# Mutating an antibody Fv against a bacterial SPOR domain-containing protein

The target is a bacterial protein annotated as containing a SPOR domain, and the sequence used here may be just one domain of it. The site centers on a loop carrying asparagine, tyrosine, glycine and aspartate side by side, along with parts of nearby strands.

Target sequence: MYHVYRERNHSEFSRALMGEFTDLDEARACAQKSIAGREDYNYLIIETDGHVNNYGDLITTVIEESD

Starting Fv: VH: QVQLVQSGAEVKKPGASVKVSCKASGYTFILYAIHWVRQAPGQGLEWMGNIRTYKGNTNYAEKFKNRVTMTRDTSISTAYMELSRLRSDDTAVYYCARSEGDKGLAYWGQGTLVTVSS VL: DIVMTQSPLSLPVTPGEPASISCRSSQNLLHSDGNTYLEWYLQKPGQSPQLLIYKVSNRASGVPDRFSGSGSGTDFTLKISRVEAEDVGVYYCFQAYDHVRTFGQGTKVEIK

Co-folded model of the target and the binder:
Amino acid sequence: MYHVYRERNHSEFSRALMGEFTDLDEARACAQKSIAGREDYNYLIIETDGHVNNYGDLITTVIEESD
Amino acid sequence: QVQLVQSGAEVKKPGASVKVSCKASGYTFILYAIHWVRQAPGQGLEWMGNIRTYKGNTNYAEKFKNRVTMTRDTSISTAYMELSRLRSDDTAVYYCARSEGDKGLAYWGQGTLVTVSS
Amino acid sequence: DIVMTQSPLSLPVTPGEPASISCRSSQNLLHSDGNTYLEWYLQKPGQSPQLLIYKVSNRASGVPDRFSGSGSGTDFTLKISRVEAEDVGVYYCFQAYDHVRTFGQGTKVEIK
């Protein structure tokens, strides 16, 4: 499962979930659309299989970030 | 700035149920679990359980297992704790809390006083 | 459930003096990932609890260096090198080792 997030200026406080996908190409398409036309937006794609840490927080792997 | 804002104080009669809400903001709600902790007047902290906000799985302390239900609504970034068959010794302040990754419960709500009286 | 036992339960202190609080768990808190999931919280009068120490000895963000944690296995200690008036409140140890967490009974620290 891939999560696509949009942020403003790499701030996690501005992080918004744009979509969830099983296909990475669909996630990338969503990510590019999410920041289109705005230089102050960046995207983050993470992958998860639903496993959690000891506190119940989702364990994630960063797949891709925009610059 | 991570913020957990809880619903207001409640007064209930024995035998009733109460549902306390915890609205999260300033972070991605589905990435972090919400924990519930209560404190009876003049007493210590008592962990009640947690909910994994992504899938909705729960872990409950044995004392509360048959009376507590923890849920969440990811569309409004809100967690809920419902305690049924209330008795006077359930009078307490109820807190929600979130971890800072694997670094303990760094963020706490303001607490919700629930008073159970006849 | 893992039982957490604190000692003392009441600790009157004079400002400027050290303070020490002991916590014992009913089982070893060393996780298979190599971390020991023992935490300390402070609840100041009229406030929500605040995290002081995680993983035995790590200070949470913004916690003064006069607070230190130590211990291993089942025996843990929180130390305040020089107690200040703002340090009054109830201190709790907490295990996050098991999926069902538990607090100690609390240690009330107050100015004598």

Binder residues are labeled HC (heavy chain) or LC (light chain), and unlabeled residues belong to the target. Numbering runs sequentially along each chain. Every structure and every change in binding described here is a prediction, not a measurement. Each variant is built on and compared with the best design so far, called the baseline.

## HC Gly104→Leu

HC Gly104, in CDR-H3, just grazes Tyr55. Replacing it with leucine is predicted to be strongly deleterious, and the complex has no reliable pose. The position may lack room for a side chain, or the loop may need glycine's backbone freedom.

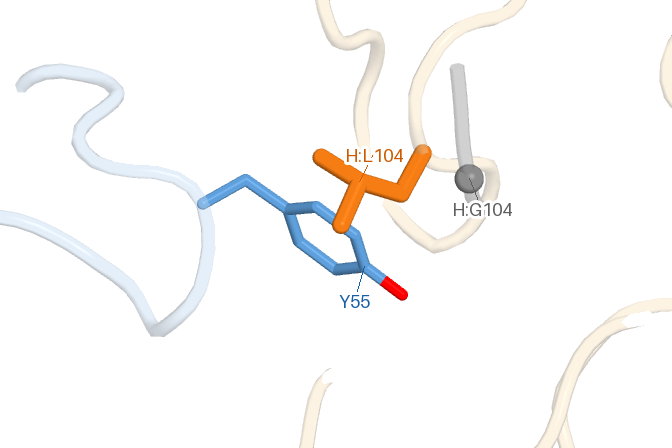
HC Gly104→Leu laid onto the baseline pose near Tyr55, with the old side chain gray, the new one orange and target residues blue. Throughout, dashed lines are the polar contacts of just the one model drawn; a bond that most other predictions lack is treated as absent in the text.

## HC Ser99→Arg / LC Tyr97→Lys

HC Ser99 rests against Tyr55 and hydrogen-bonds to Asp57, while LC Tyr97 only brushes Asn54. The pair ranks far lower and yields no trustworthy structure. Arginine could in principle pair with Asp57, but it is probably too long for a spot that serine fills. The lysine's share is unclear from this variant.

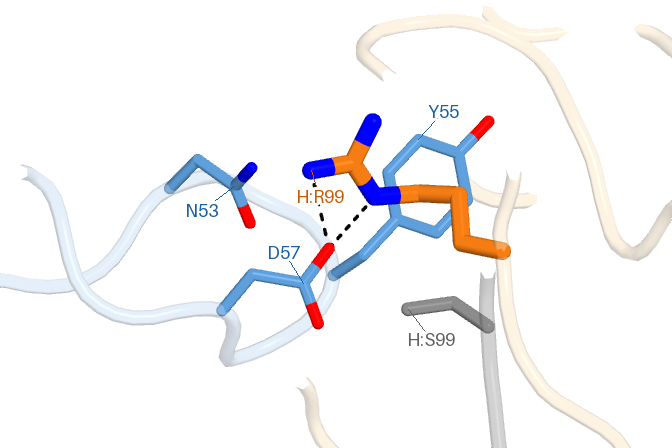
HC Ser99→Arg beside Asn53, Tyr55 and Asp57.

## HC Gly26→Val / Tyr32→Asn

In CDR-H1, HC Gly26 lies at the fringe of Phe13, and HC Tyr32 leans on Asp57. Together the mutations are predicted to be highly deleterious, leaving the pose uncertain. Losing the aromatic surface against Asp57 is a plausible cause, although a branched valine might also strain the loop.

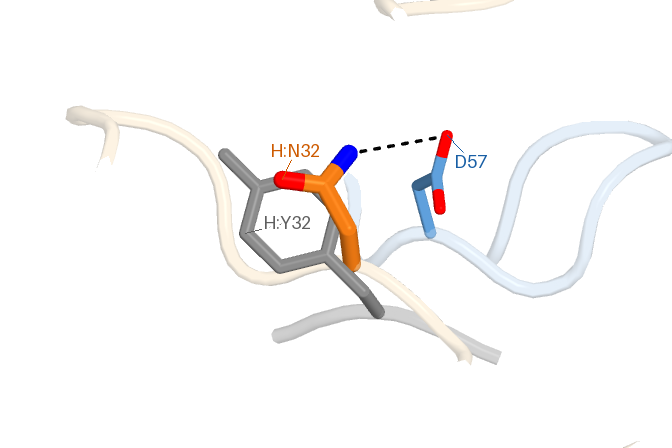
HC Tyr32→Asn next to Asp57.

## HC Ser99→Arg / Gly101→Ser

The mutation at HC Ser99, the partner of Tyr55 and Asp57, now comes with one at HC Gly101, which skims Asn53, Tyr55 and Asp57. This variant ranks much lower, with no dependable pose. Arginine is common to both variants at this position, which makes it the likelier culprit.

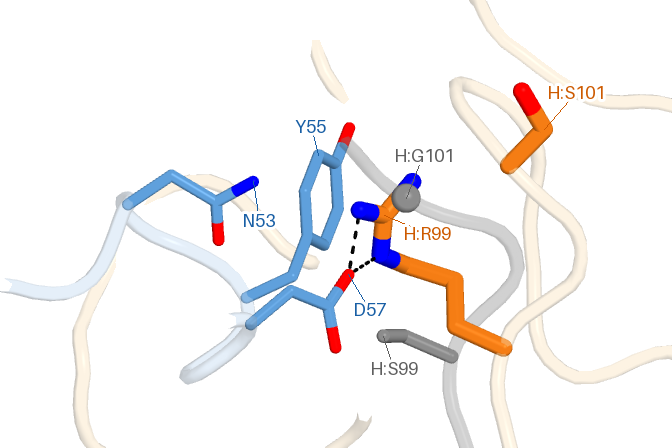
HC Ser99→Arg / Gly101→Ser with Asn53, Tyr55 and Asp57.

## HC Leu31→Phe / LC Tyr97→Lys

HC Leu31 contacts Leu58 and forms a backbone-to-backbone hydrogen bond with it. LC Tyr97 has only its faint contact with Asn54. The combination is predicted to be neutral, so the baseline stays.

The phenylalanine keeps the hydrogen bond and reaches Tyr5 and Thr60 as well as Leu58, and HC Arg52 picks up Gly56, all without evident gain. The lysine remains marginal to Asn54. Its tolerance here further implicates the arginine at HC 99 in the earlier pairing.

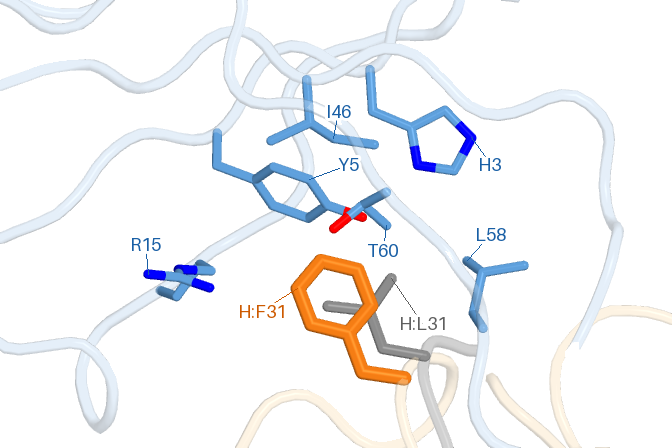
HC Leu31→Phe among target residues including Tyr5, Leu58 and Thr60.

## HC Leu31→Pro / Lys55→His

HC Leu31 pairs with Leu58, whereas HC Lys55 has no consistent target contact. The variant ranks far below the baseline, and no convincing pose emerges. Proline has no amide hydrogen and restricts the backbone, so it may disrupt the pairing with Leu58, though the histidine is not tested separately.

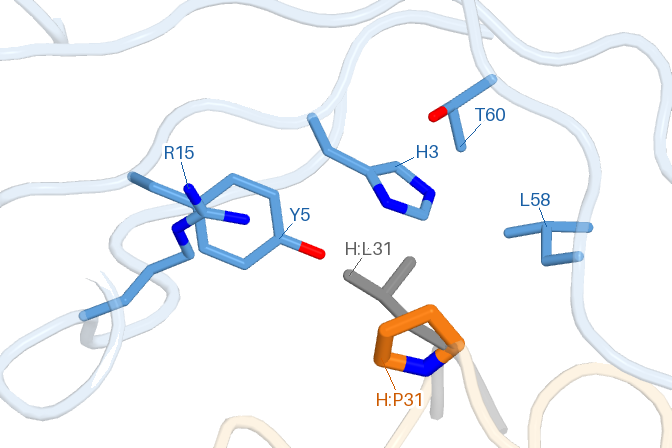
HC Leu31→Pro near Tyr5, Leu58 and Thr60.

## LC Tyr37→Arg

LC Tyr37, in CDR-L1, lies against Asn54. Arginine is predicted to be neutral and is not kept. It preserves that contact, and LC Arg101 also settles against Asn54. Apparently a long polar side chain can cover this asparagine about as well as a ring.

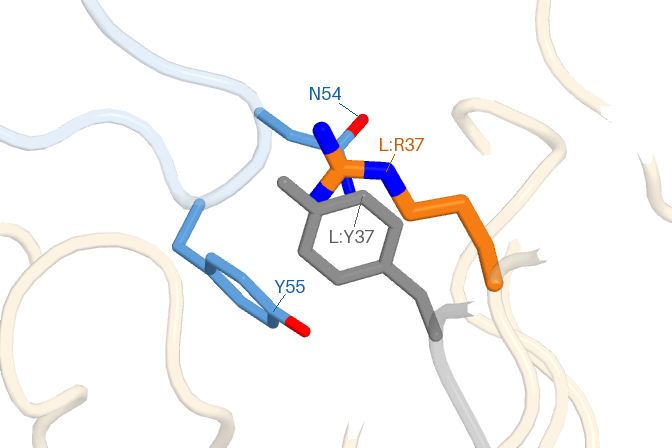
LC Tyr37→Arg beside Asn54 and Tyr55.

## HC Gly26→Tyr / LC Tyr97→Thr

Both positions are peripheral, with HC Gly26 grazing Phe13 and LC Tyr97 grazing Asn54. The pair is predicted to be beneficial and becomes the baseline. The new side chains touch those same residues just as lightly, so the contacts do not explain the gain.

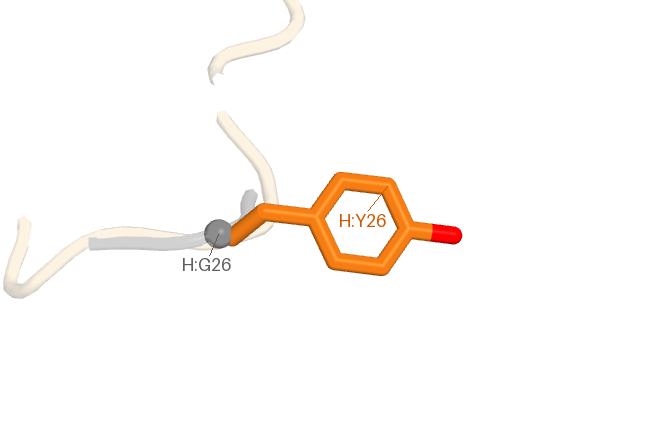
HC Gly26→Tyr, with no target residue close enough to be drawn.

## HC Arg52→Glu / Ser99→Ala

HC Arg52, in CDR-H2, sits against Val52, and HC Ser99 contacts Tyr55 and hydrogen-bonds to Asp57. This variant ranks higher, and both mutations are carried forward.

The glutamate touches Gly56 in addition to Val52. The alanine stays against Tyr55 but gives up the bond to Asp57, suggesting that small size matters more at HC 99 than a hydroxyl. Either mutation could be behind the improvement.

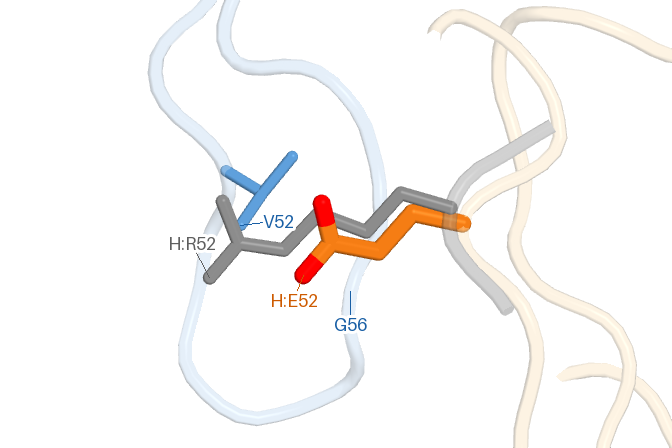
HC Arg52→Glu with Val52 and Gly56.

## HC Leu31→Phe

HC Leu31, still paired with Leu58, is now mutated alone. The predicted effect is neutral, and leucine stays. The ring again spans Tyr5, Leu58 and Thr60 with the backbone bond intact, while HC Thr28 gains packing and a hydrogen bond with Arg15. Extra contacts need not mean a better design.

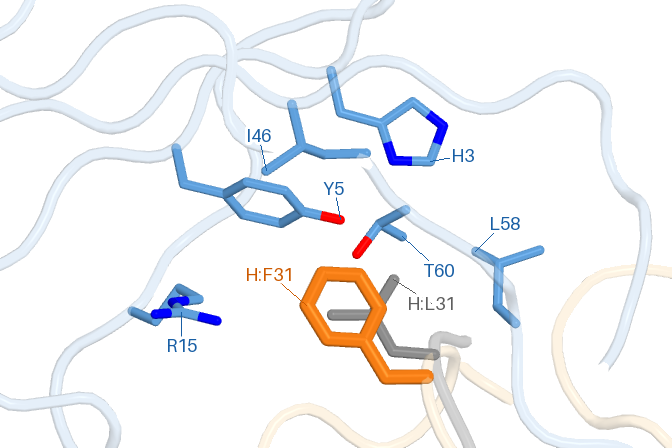
HC Leu31→Phe near Tyr5, Arg15, Leu58 and Thr60.

## HC Ile30→Pro / Tyr32→Trp

HC Ile30 lightly touches His3, Tyr5, Leu17 and Leu58, and HC Tyr32 contacts Asp57. Mutating both is predicted to be strongly deleterious. The tryptophan still meets Asp57, but the proline makes no lasting target contact, and HC Asp102 loses Tyr55. A stiffer backbone or a bulkier ring could each unsettle CDR-H1.

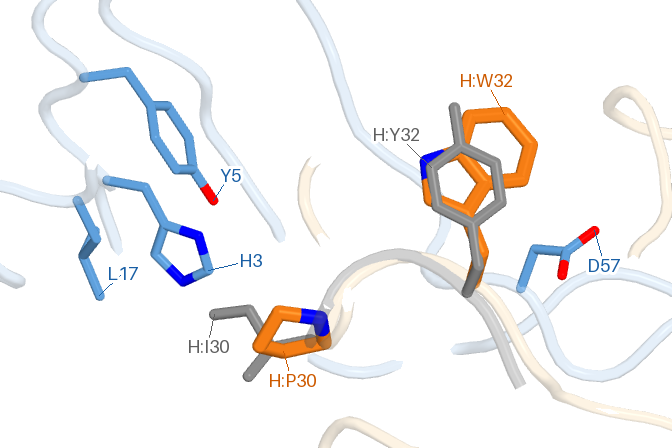
HC Ile30→Pro / Tyr32→Trp with His3, Tyr5, Leu17 and Asp57.

## HC Tyr32→Arg / Ala33→His

HC Tyr32 rests on Asp57. HC Ala33 fits against Gly56, and its backbone hydrogen-bonds to Asp57. The variant ranks far lower and cannot be placed reliably on the target. Histidine may be too large for the close approach to Gly56, and any attraction between arginine and Asp57 does not rescue the pair.

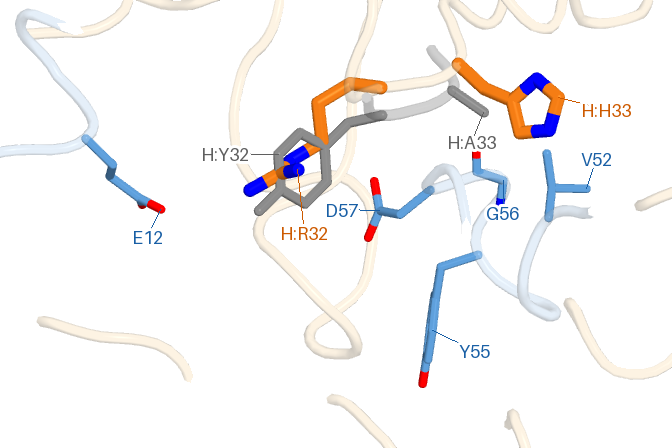
HC Tyr32→Arg / Ala33→His around Tyr55, Gly56 and Asp57.

## HC Tyr26→Gly / Gly104→Asn

In the current baseline, HC Tyr26 lies against Phe13 and HC Gly104 is just within reach of Tyr55. A strongly deleterious effect is predicted. The restored glycine only skims Phe13. The asparagine presses on Tyr55, and HC Asp102 gains a backbone hydrogen bond to it, but LC Glu39 loses its packing there. A side chain at HC 104 may disturb how Tyr55 is seated.

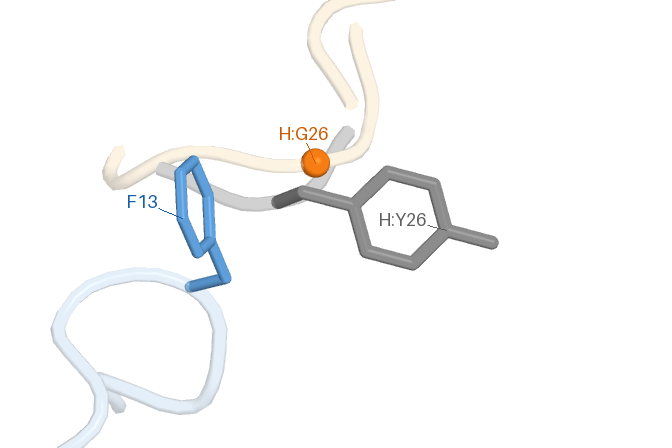
HC Tyr26→Gly beside Phe13.

## HC Tyr26→Gly

Here the ring against Phe13 is removed with no other change. This is predicted to be neutral, and the baseline keeps its tyrosine. Contact with Phe13 fades and HC Asp102 comes off Tyr55, at no clear cost.

That assigns the previous drop to HC Gly104→Asn. It also hints that LC Tyr97→Thr supplied the gain when it arrived with HC Gly26→Tyr.

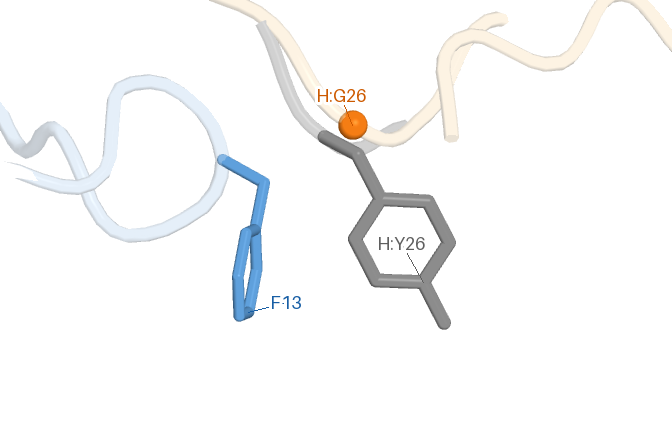
The single mutation HC Tyr26→Gly near Phe13.

## HC Tyr26→Leu / Gly104→Asn

HC Tyr26 contacts Phe13, and HC Gly104 borders Tyr55. This pairing ranks much lower. The leucine and asparagine make only glancing contact with those residues. HC His35 and LC Glu39 both lose packing with Tyr55, and HC Glu52 loses Gly56. Again the asparagine seems to loosen the fit around the target loop.

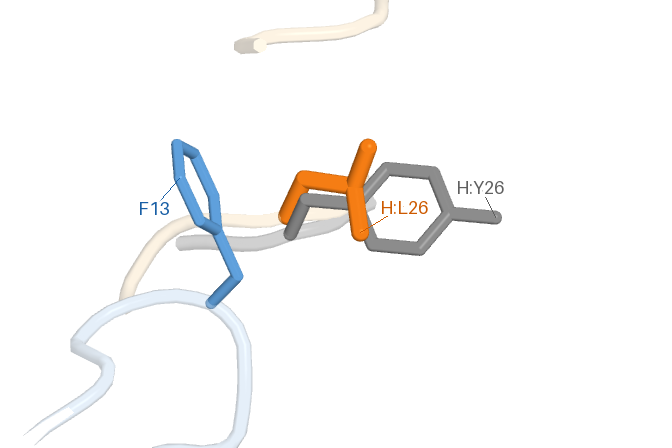
HC Tyr26→Leu next to Phe13.

## LC Arg101→His

LC Arg101, in CDR-L3, hydrogen-bonds to the backbone of Asn54. Histidine is predicted to be beneficial and joins the baseline.

It keeps that bond, while HC Asn50 gains one to the backbone of Tyr55 and LC His31 closes onto Asn54. HC Asp102 loses its contact with Tyr55. The more compact side chain may let both chains gather around the loop.

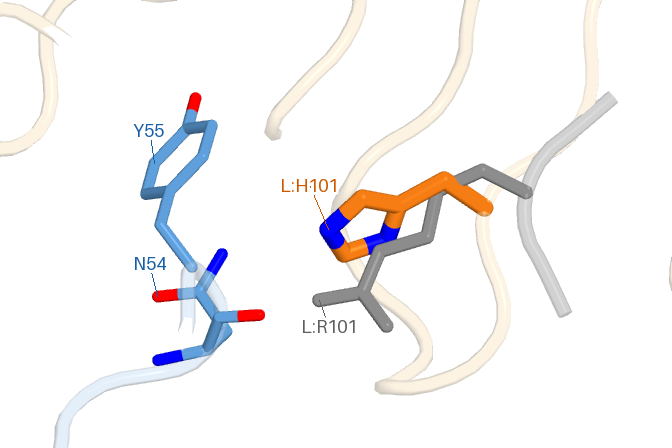
LC Arg101→His with Asn54 and Tyr55.

## HC Ala33→Asp

HC Ala33 nestles against Gly56, with its backbone bonded to Asp57. Aspartate ranks far lower and gives no credible pose. It probably adds bulk where there is little room, and it would put a negative charge near Asp57.

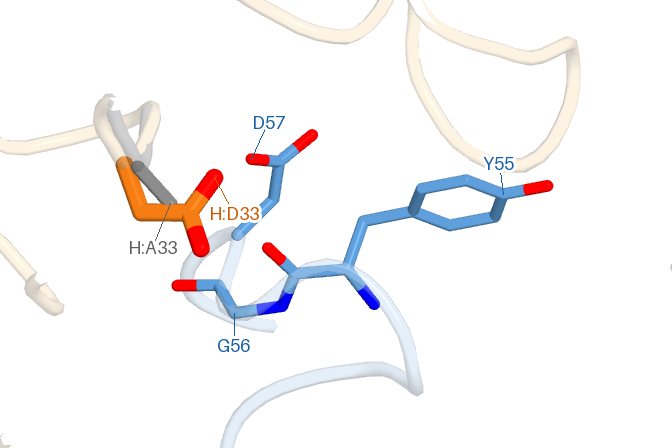
HC Ala33→Asp near Tyr55, Gly56 and Asp57.

## HC Tyr26→Ala

In this baseline, HC Tyr26 only brushes Phe13. The swap is predicted to be neutral and is not kept. Alanine does settle against Phe13, but with glycine, alanine and tyrosine ranking alike, that contact appears to matter little.

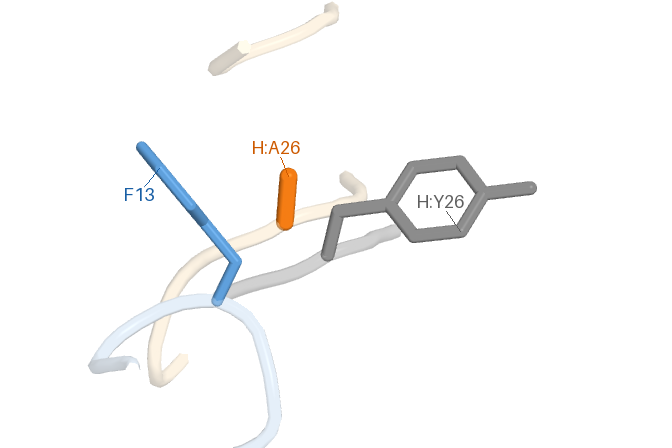
HC Tyr26→Ala beside Phe13.

## The resulting design

The best design carries HC Gly26→Tyr / Arg52→Glu / Ser99→Ala and LC Tyr97→Thr / Arg101→His. It ranks far higher than the starting Fv, and its interface is predicted with moderate confidence.

Final Fv: VH: QVQLVQSGAEVKKPGASVKVSCKASYYTFILYAIHWVRQAPGQGLEWMGNIETYKGNTNYAEKFKNRVTMTRDTSISTAYMELSRLRSDDTAVYYCARAEGDKGLAYWGQGTLVTVSS VL: DIVMTQSPLSLPVTPGEPASISCRSSQNLLHSDGNTYLEWYLQKPGQSPQLLIYKVSNRASGVPDRFSGSGSGTDFTLKISRVEAEDVGVYYCFQATDHVHTFGQGTKVEIK

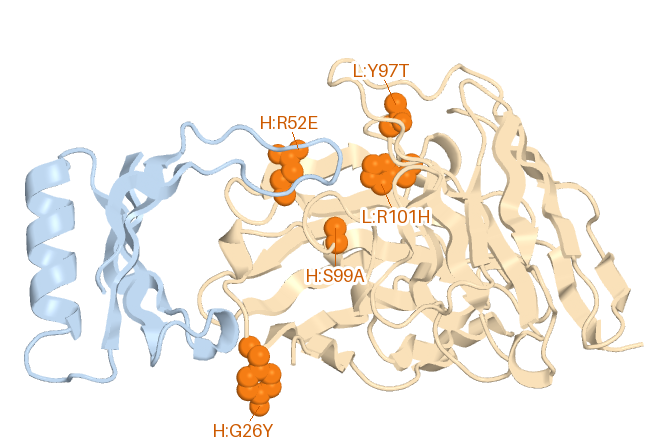
The final complex, with the target pale blue, the binder pale orange and side chains that differ from the start as orange spheres.

## What this target wants from a binder

The predictions favor a close fit around the loop from Asn54 to Leu58. Tyr55 is central: HC His35, HC Ala99 and LC Tyr37, Glu39 and Ala96 surround it, LC Glu39 hydrogen-bonds to it, and HC His35 and Asn50 bond to its backbone. Asn54 is held by LC His31, Tyr37, Ala96 and His101, with histidine preferred to arginine at LC 101.

Next to this loop, small residues do best: glycine at HC 104, alanine at HC 33, and alanine or serine at HC 99. CDR-H1 appears to need a hydrophobic residue at HC 31 that preserves the backbone bond to Leu58. Tyrosine is the safest choice at HC 32, although its replacements all come with other mutations. HC Tyr54 adds hydrogen bonds to His3 and Glu20, but is never varied. Glutamate at HC 52 and threonine at LC 97 each belong to a favorable pair, while HC 26 and LC 37 allow some latitude.

The predictions argue against a side chain at HC 104 and aspartate at HC 33. Less directly, they disfavor histidine at HC 33, arginine at HC 99 and proline at HC 30 or 31.